# Shaping a nanobody to the edge of a DUF1488 domain

A tyrosine on a β-strand marks this site on the DUF1488 domain-containing protein from Methylobacterium. It offers a binder both an aromatic ring and backbone hydrogen-bonding groups, with helices and a loop close by. All structures here are models, and every effect on binding is predicted from them, not measured.

Target sequence: MAHDGNSLQFDLEEVAPGEFIIAVAWREKKLGSLYLRGDRPYATAFLEAARRRIVLAIAGDGPGDVDGQVRRELIDLSRSLPQPRG

Starting nanobody (VHH): QVQLVESGGGVVQTGDSLMLSCTVSGHISSIDIMGWFRQTPRKQREFVAAINLVDDSTIYGNSVKGRFTVSRDNAKNMVYLRMNSLKPEDTAVYFCAVSDSVAVNGIGERMFDYWGQGTQVTVSS

Here is the predicted structure of the unmutated complex.
Amino acid sequence: MAHDGNSLQFDLEEVAPGEFIIAVAWREKKLGSLYLRGDRPYATAFLEAARRRIVLAIAGDGPGDVDGQVRRELIDLSRSLPQPRG
Amino acid sequence: QVQLVESGGGVVQTGDSLMLSCTVSGHISSIDIMGWFRQTPRKQREFVAAINLVDDSTIYGNSVKGRFTVSRDNAKNMVYLRMNSLKPEDTAVYFCAVSDSVAVNGIGERMFDYWGQGTQVTVSS
Repeated sequence: MAHDGNSLQFDLEEVAPGEFIIAVAWREKKLGSLYLRGDRPYATAFLEAARRRIVLAIAGDGPGDVDGQVRRELIDLSRSLPQPRG
Repeated sequence: QVQLVESGGGVVQTGDSLMLSCTVSGHISSIDIMGWFRQTPRKQREFVAAINLVDDSTIYGNSVKGRFTVSRDNAKNMVYLRMNSLKPEDTAVYFCAVSDSVAVNGIGERMFDYWGQGTQVTVSS
């Protein structure tokens, strides 16, 4: 059945003005991250979208392939959302 | 642990070509982007080129677009930077770098977690 969402952790950090990293960890192991440019409202909305997609993806798979699912969702999300202007 | 080693640097003349290589080794769970940066003593580190390992798309800094080409060899875990039409302003230490971050809408120095030691390129007039 689905994985417990309590083990999934997201962190948003502005690493330079207008540059953000969203890190994703599962049971304290880093699984991947996203790098994006924008303002903080954009980065926060992107984090929300990433959280929703990943929670749904791992809820549907059982215990075996959380790492793979997270990576696939991060890649897919990076290609499906509109780019910020500038 | 990921280890990066650059090679191929040297002293060349204006107009010459040079190819740099970066060998990636060690325990790798996921690498999505490999890139090249360069540094002179007086300037911040400058983005040169990157290749997305998922789809082979490439991105170039404005100062090198049209002159430099980044490519890779998956069978050997190697990334190359072919530099054509070299100018004195290309003189720098060149670093390869890798990231396990997925790039959404840009490339920046801060996304790269692992860096090589650098290789010097000097372009004489």

Residues are numbered sequentially along each chain, without an antibody numbering scheme. The nanobody's CDR3 runs along the target strand, where its Val102 and Val104 pair with the backbone of target Tyr35. Each step mutates the parent sequence, meaning the best design so far. Mutations are always in the nanobody, and the residues they contact are the target's.

## Step 1. Asp55Gly, Val104Phe and Asn105Gly

Asp55 in CDR2 grazes Arg79. Val104 rests against Leu34, Leu36, Phe46 and Ser78, while Asn105 contacts Leu36, Arg37 and Pro84 and hydrogen-bonds to the Arg37 backbone. Predicted binding is far weaker, with no reliable pose. The ring may crowd the hollow around position 104, and glycine may loosen the loop, but the effects cannot be separated.

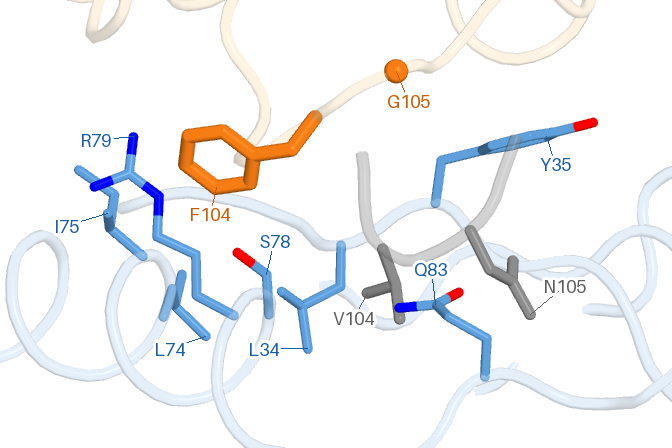
Val104Phe and Asn105Gly overlaid on the parent pose near Leu34, Tyr35 and Ser78, with old side chains gray, new ones orange and target residues blue. Dashes in these pictures mark polar contacts in a single prediction; the text goes by what most predictions agree on, which may be fewer bonds.

## Step 2. Val104Ala

Val104, in the hollow formed by Leu34, Leu36, Phe46 and Ser78, is trimmed to a methyl group. Predicted binding is stronger, and Ala104 enters the parent sequence. Alanine keeps those neighbors and the Tyr35 backbone bond, while nanobody Ser101 gains contact with Leu34 and Arg110 with Ala16. The smaller side chain may let the loop settle more closely.

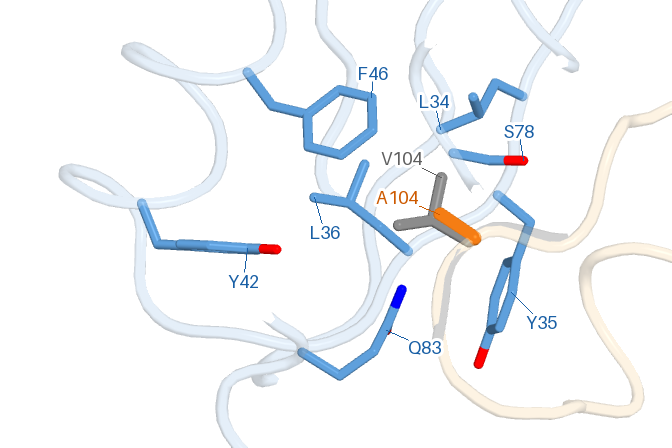
Val104Ala beside Leu34, Leu36, Phe46 and Ser78.

## Step 3. Ser101Gly, Ala103Thr and Asn105Phe

Ser101 hydrogen-bonds to Ser33, Ala103 lightly brushes Tyr35 and Ser78, and Asn105 bonds to the Arg37 backbone. Together the mutations make predicted binding much weaker and leave the pose uncertain. Removing polar side chains at both ends of the paired segment is a plausible cause.

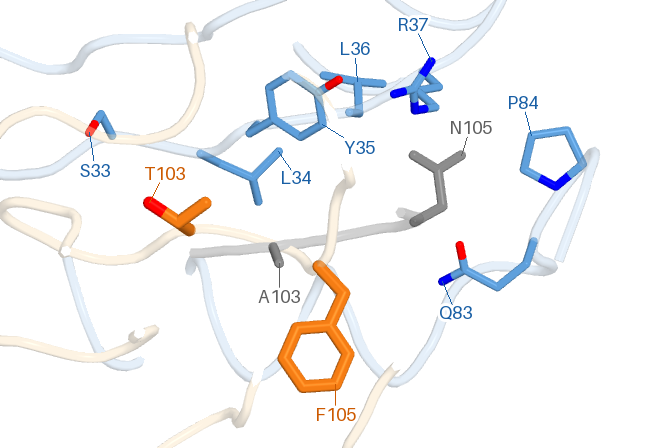
Asn105Phe and Ala103Thr placed on the parent pose near Tyr35, Arg37 and Pro84.

## Step 4. Ala104Trp

Ala104 sits against Leu34, Leu36, Phe46 and Ser78. With tryptophan there, predicted binding is weaker. The indole only skims Leu34, Tyr35 and Ser78, and the Tyr35 backbone pairing passes from nanobody residues 102 and 104 to Ala103. The ring is apparently too large for the hollow and pushes the loop out of register.

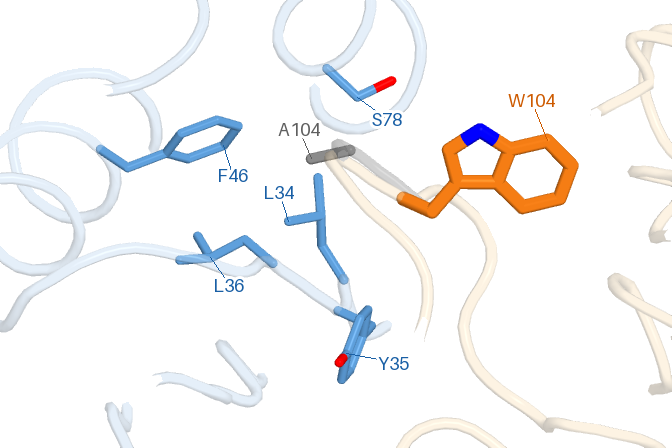
Ala104Trp with Leu34, Tyr35, Leu36 and Phe46.

## Step 5. Gly106Val

Gly106 makes only glancing contact with Tyr35 and Arg37. The mutation weakens predicted binding. Valine reaches Arg37 and Pro84, but nanobody Asn105 stops packing against Arg37 and Ser101 loses Leu34. A branched residue may restrict a bend that glycine makes easily.

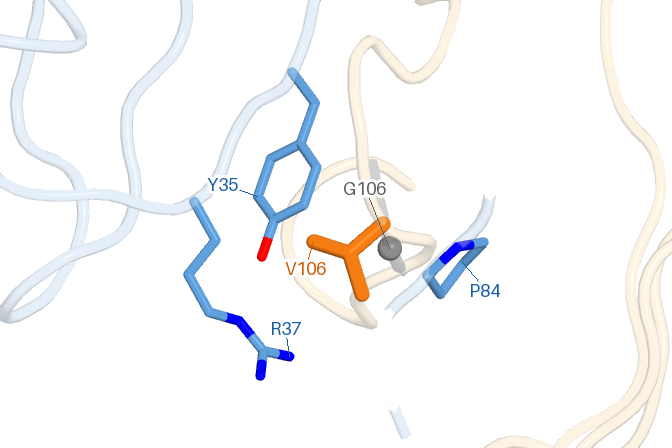
Gly106Val next to Tyr35, Arg37 and Pro84.

## Step 6. Val102His

Val102 pairs with the backbone of Ser33 and Tyr35, and its side chain meets Leu34, Leu74 and Ile75. Predicted binding becomes far weaker, and no dependable pose emerges. A polar imidazole probably suits this aliphatic patch poorly.

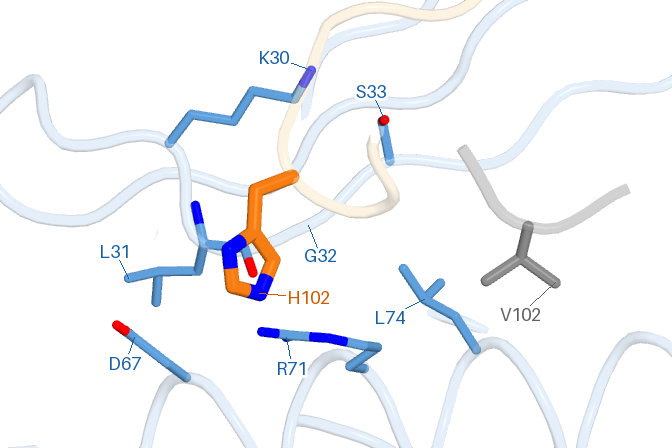
Val102His superimposed on the parent pose near Ser33, Arg71 and Leu74.

## Step 7. Ile31Leu, Val102Phe and Met111Ala

Ile31 in CDR1 has no steady partner, Val102 lies against Leu34, Leu74 and Ile75, and Met111 covers Tyr35. The result is much weaker predicted binding, without a settled pose. Phenylalanine may be too bulky between strand and helix, and alanine probably leaves the tyrosine uncovered.

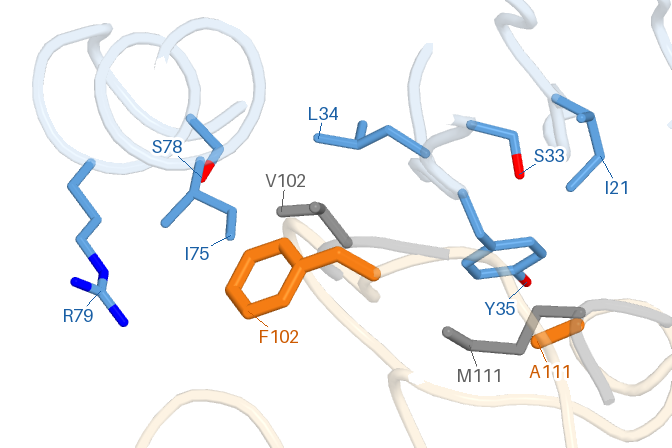
Val102Phe and Met111Ala with Leu34, Tyr35 and Ile75.

## Step 8. Ala104Tyr, Asn105Phe and Gly108Val

Ala104 occupies the hollow by Phe46, Asn105 contacts Leu36 and Arg37, and Gly108 passes lightly by Glu19, Tyr35 and Arg37. This variant's predicted binding is far weaker, and its placement is unresolved. Adjacent aromatic rings may be more than the site can hold.

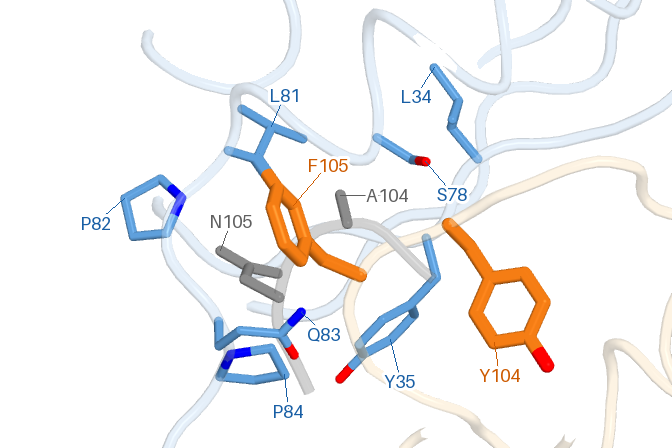
Asn105Phe and Ala104Tyr near Tyr35, Ser78 and Pro84.

## Step 9. Ile107Arg

Ile107 hydrogen-bonds to Arg37 through its backbone. Arginine makes predicted binding much weaker, with no trustworthy pose. A backbone bond could in principle survive the swap, so the cause may be repulsion from Arg37 or a change in loop shape.

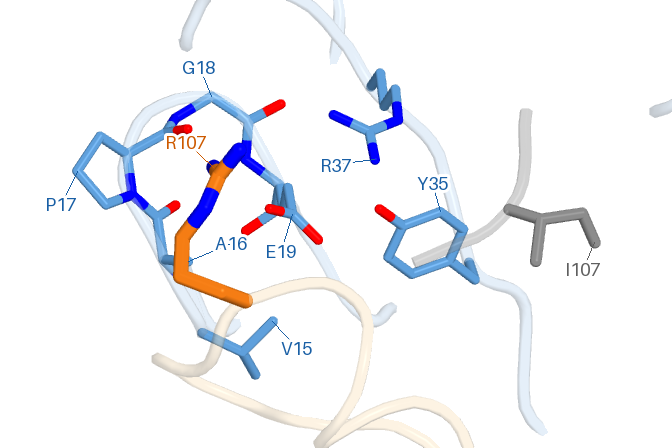
Ile107Arg set on the parent pose beside Glu19, Tyr35 and Arg37.

## Step 10. Asp100Met, Ala104Lys and Asn105Trp

Asp100 forms a salt bridge with Lys30, Ala104 faces Leu36 and Phe46, and Asn105 holds the Arg37 backbone. Predicted binding is again far weaker, and the pose is indeterminate. Losing the ion pair, putting charge in a nonpolar hollow and enlarging residue 105 could each contribute.

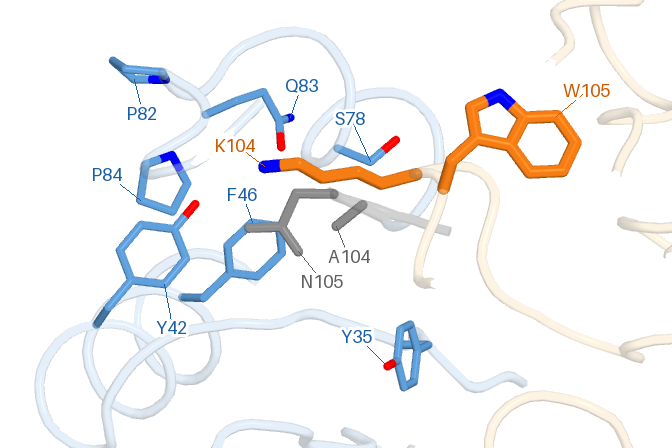
Asn105Trp and Ala104Lys overlaid on the parent pose near Tyr35, Phe46 and Pro84.

## Step 11. Asp55Asn, Gly108Pro and Arg110Ser

In this parent sequence Asp55 forms a salt bridge with Arg79, and Gly108 skims Glu19, Tyr35 and Arg37. Arg110 lies on Val15 and Ala16 and bonds to the Val15 backbone. Much weaker predicted binding follows, with no reliable placement. Asparagine lacks the charge and serine the reach of the originals, while proline may distort the loop.

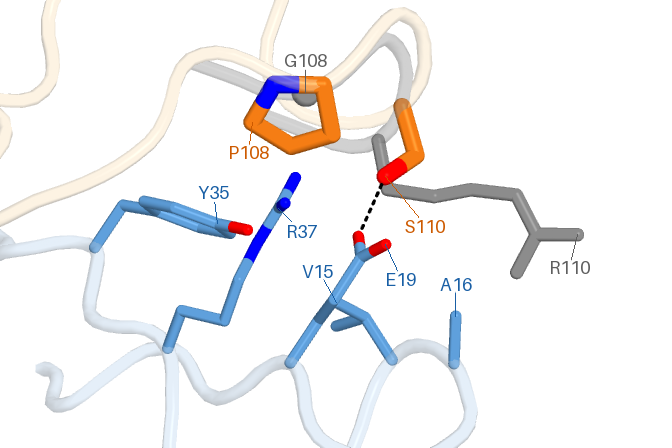
Arg110Ser and Gly108Pro with Val15, Ala16 and Glu19.

## Step 12. Asp32Trp, Ala104Tyr and Gly106Ile

Asp32 only just reaches Arg71, Ala104 sits in the hollow, and Gly106 brushes Tyr35 and Arg37. Predicted binding is far weaker. Trp32 makes only faint contacts, Ile106 lies on Tyr35 and Arg37, and Tyr104 leaves the hollow for Tyr35 and Pro84. Nanobody Ala103 takes over the Tyr35 backbone pairing, as in step 4, again suggesting that a large ring at 104 shifts the register.

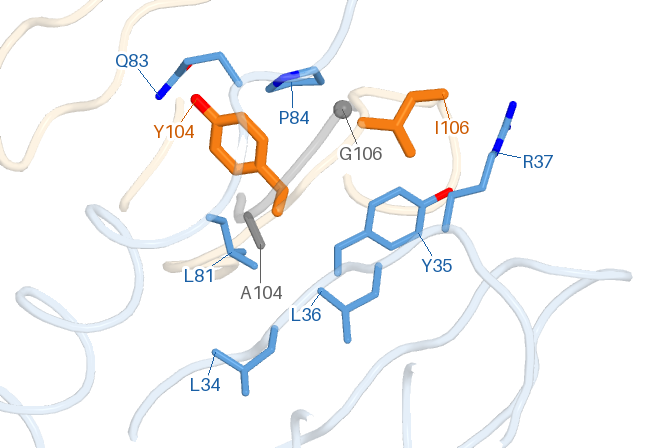
Ala104Tyr and Gly106Ile beside Tyr35, Arg37 and Pro84.

## Step 13. Asp32Asn, Val102Thr and Asn105Arg

Asp32 grazes Arg71, Val102 touches Leu34, Leu74 and Ile75, and Asn105 adjoins Arg37. The combination gives much weaker predicted binding and no clear pose. Threonine's hydroxyl may be unwelcome in the nonpolar patch, and the new arginine may repel Arg37.

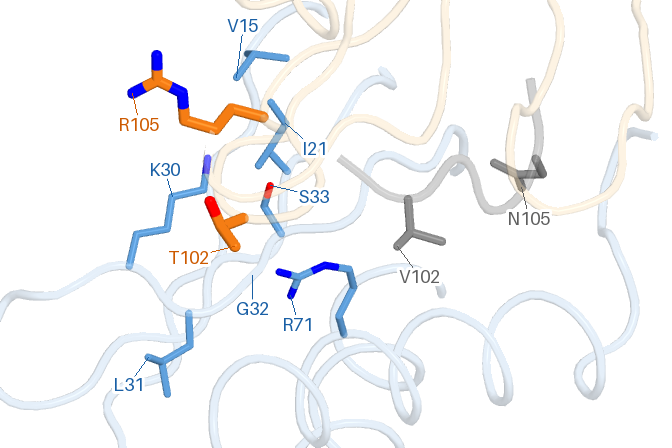
Asn105Arg and Val102Thr mapped onto the parent pose, with Lys30, Ser33 and Arg71 drawn.

## Step 14. Ser101Ile, Val102Leu and Ala104Val

Ser101 bonds to Ser33 and touches Leu34, Val102 meets Leu34, Leu74 and Ile75, and Ala104 lies by Phe46. Predicted binding is stronger, and all three mutations are carried forward.

Ile101 spreads across Ser33, Leu34 and Tyr35, and Leu102 retains valine's partners and backbone bonds. Val104 stays in the hollow, adding contact with Tyr35 and Leu81 and a backbone hydrogen bond to Gln83. Broader nonpolar packing may outweigh the lost Ser33 side-chain bond and the lost salt bridge from nanobody Asp100 to Lys30. Since alanine is preferred in step 2, valine may depend on its new neighbors, or they may supply the whole gain.

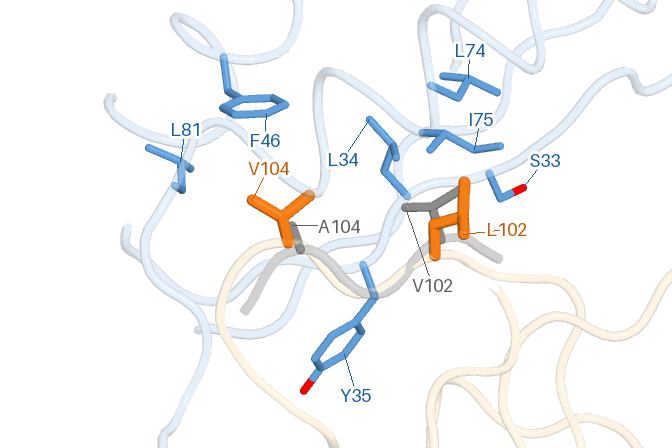
Ala104Val and Val102Leu among Leu34, Phe46, Leu74 and Ile75.

## Step 15. Ile59Tyr and Gly108Thr

Ile59 in CDR2 rests on Pro84, and Gly108 lies loosely beside Glu19, Tyr35 and Arg37. The pair yields weaker predicted binding. Tyr59 meets Leu81 and Thr108 meets Tyr35, while salt bridges form from nanobody Asp100 to Lys30 and Arg110 to Glu19. However, Val104 loses Leu81 and Arg110 no longer packs on Val15. These mixed changes do not clearly explain the result.

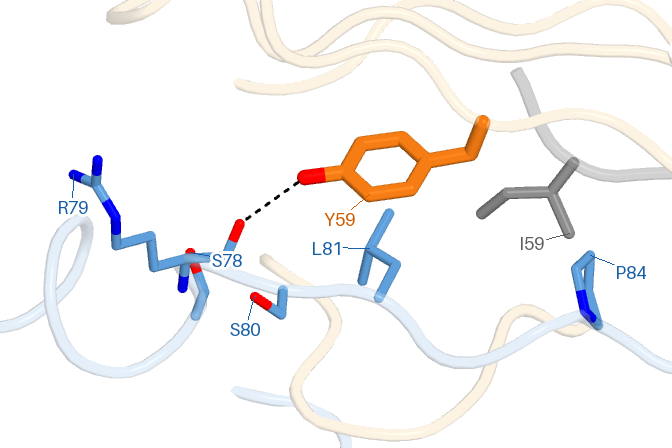
Ile59Tyr near Ser80, Leu81 and Pro84.

## Step 16. Val54Thr, Leu102Arg and Arg110Asn

Val54 touches Ile75, Leu102 contacts Leu34, Leu74 and Ile75, and Arg110 holds Val15. Predicted binding ends up far weaker, with the pose undetermined. Polar and charged groups around Ile75 are a likely burden, though shortening residue 110 may also matter.

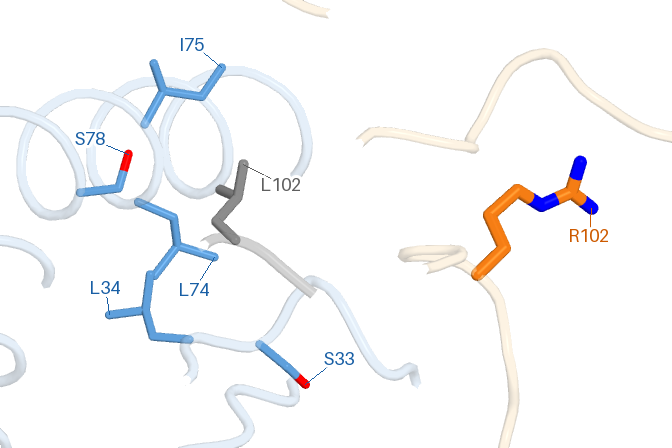
Leu102Arg laid over the parent pose by Leu34, Leu74 and Ile75.

## Step 17. Asn105Lys and Met111Trp

Asn105 contacts Leu36 and bonds to the Arg37 backbone, while Met111 rests on Tyr35. With both replaced, predicted binding is much weaker and no convincing pose remains. Lysine brings positive charge near Arg37, and rigid tryptophan may fit the tyrosine less readily than flexible methionine.

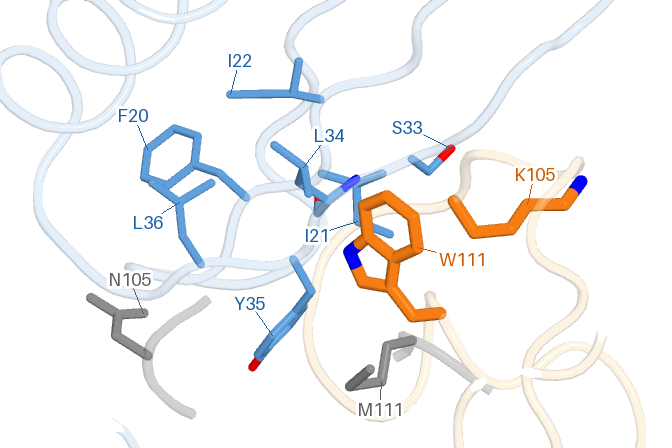
Asn105Lys and Met111Trp superimposed on the parent pose near Ile21, Tyr35 and Leu36.

## Step 18. Ile101His and Ala103Ile

Ile101 lies across Ser33, Leu34 and Tyr35, and the backbone of Ala103 bonds to Gln83. The mutations strengthen predicted binding, and both join the parent sequence.

His101 packs against Ile21 and hydrogen-bonds to Ser33, while Ile103 forms a backbone bond with Arg79. Nanobody Asp100 regains its Lys30 salt bridge and adds a backbone bond to Ser33, although Leu102 and Val104 give up some packing. Firmer polar anchoring may explain the gain, which cannot be assigned to either mutation alone.

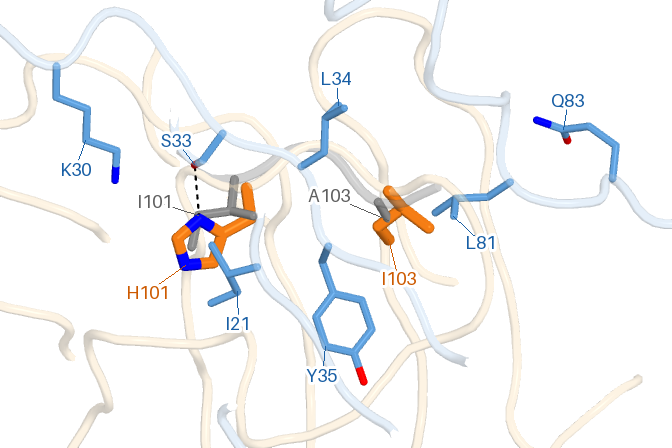
Ile101His and Ala103Ile with Ile21, Ser33 and Leu81.

## Step 19. Val104Ile

Val104 sits against Leu34, Leu36 and Phe46 and pairs with the Tyr35 backbone. Isoleucine makes predicted binding far weaker, leaving no credible pose. In this setting, even one extra carbon seems to overfill the hollow.

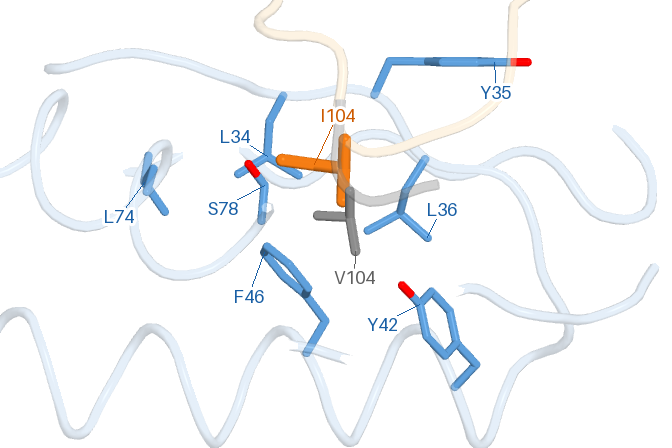
Val104Ile placed on the parent pose among Leu34, Leu36 and Phe46.

## What the target asks of a binder

The best design comes from step 18 and differs from the start by Ser101His, Val102Leu and Ala103Ile. Its predicted binding is far stronger than the starting nanobody's, and its interface is modeled with confidence.

Final sequence: QVQLVESGGGVVQTGDSLMLSCTVSGHISSIDIMGWFRQTPRKQREFVAAINLVDDSTIYGNSVKGRFTVSRDNAKNMVYLRMNSLKPEDTAVYFCAVSDHLIVNGIGERMFDYWGQGTQVTVSS

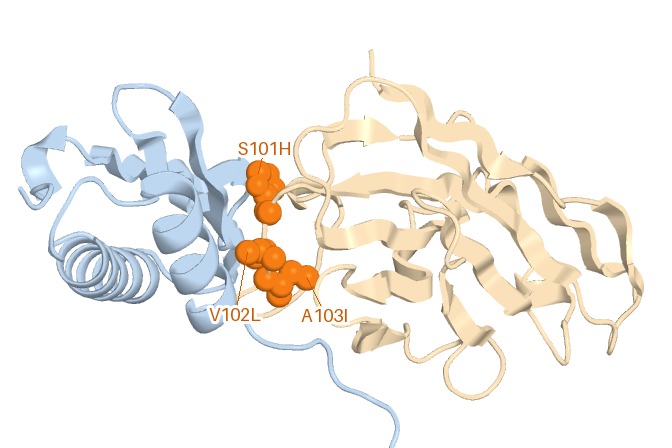
The final complex, with the target pale blue, the nanobody pale orange and side chains that differ from the start as orange spheres.

The predictions favor a CDR3 that pairs in register with the backbone of target Ser33 and Tyr35. Nanobody position 102 suits valine or leucine, facing Leu74 and Ile75. Position 104 suits alanine or valine in the hollow of Leu34, Leu36 and Phe46. Histidine at 101 and isoleucine at 103 are favored as a pair.

Around this core, the favored design keeps nanobody Asp100 against Lys30, Asn105 and Ile107 at Arg37, Arg110 at Val15 and Met111 on Tyr35. Asp32 pairs with Arg71, and CDR2 covers Ile75 and Ser80 to Pro82. Every variant that replaces Asn105 fares far worse, although each carries other mutations too.

The predictions disfavor anything larger than valine at 104, aromatic or polar side chains at 102, branching at 106 and arginine at 107. Close fit along the strand appears to matter more than added bulk.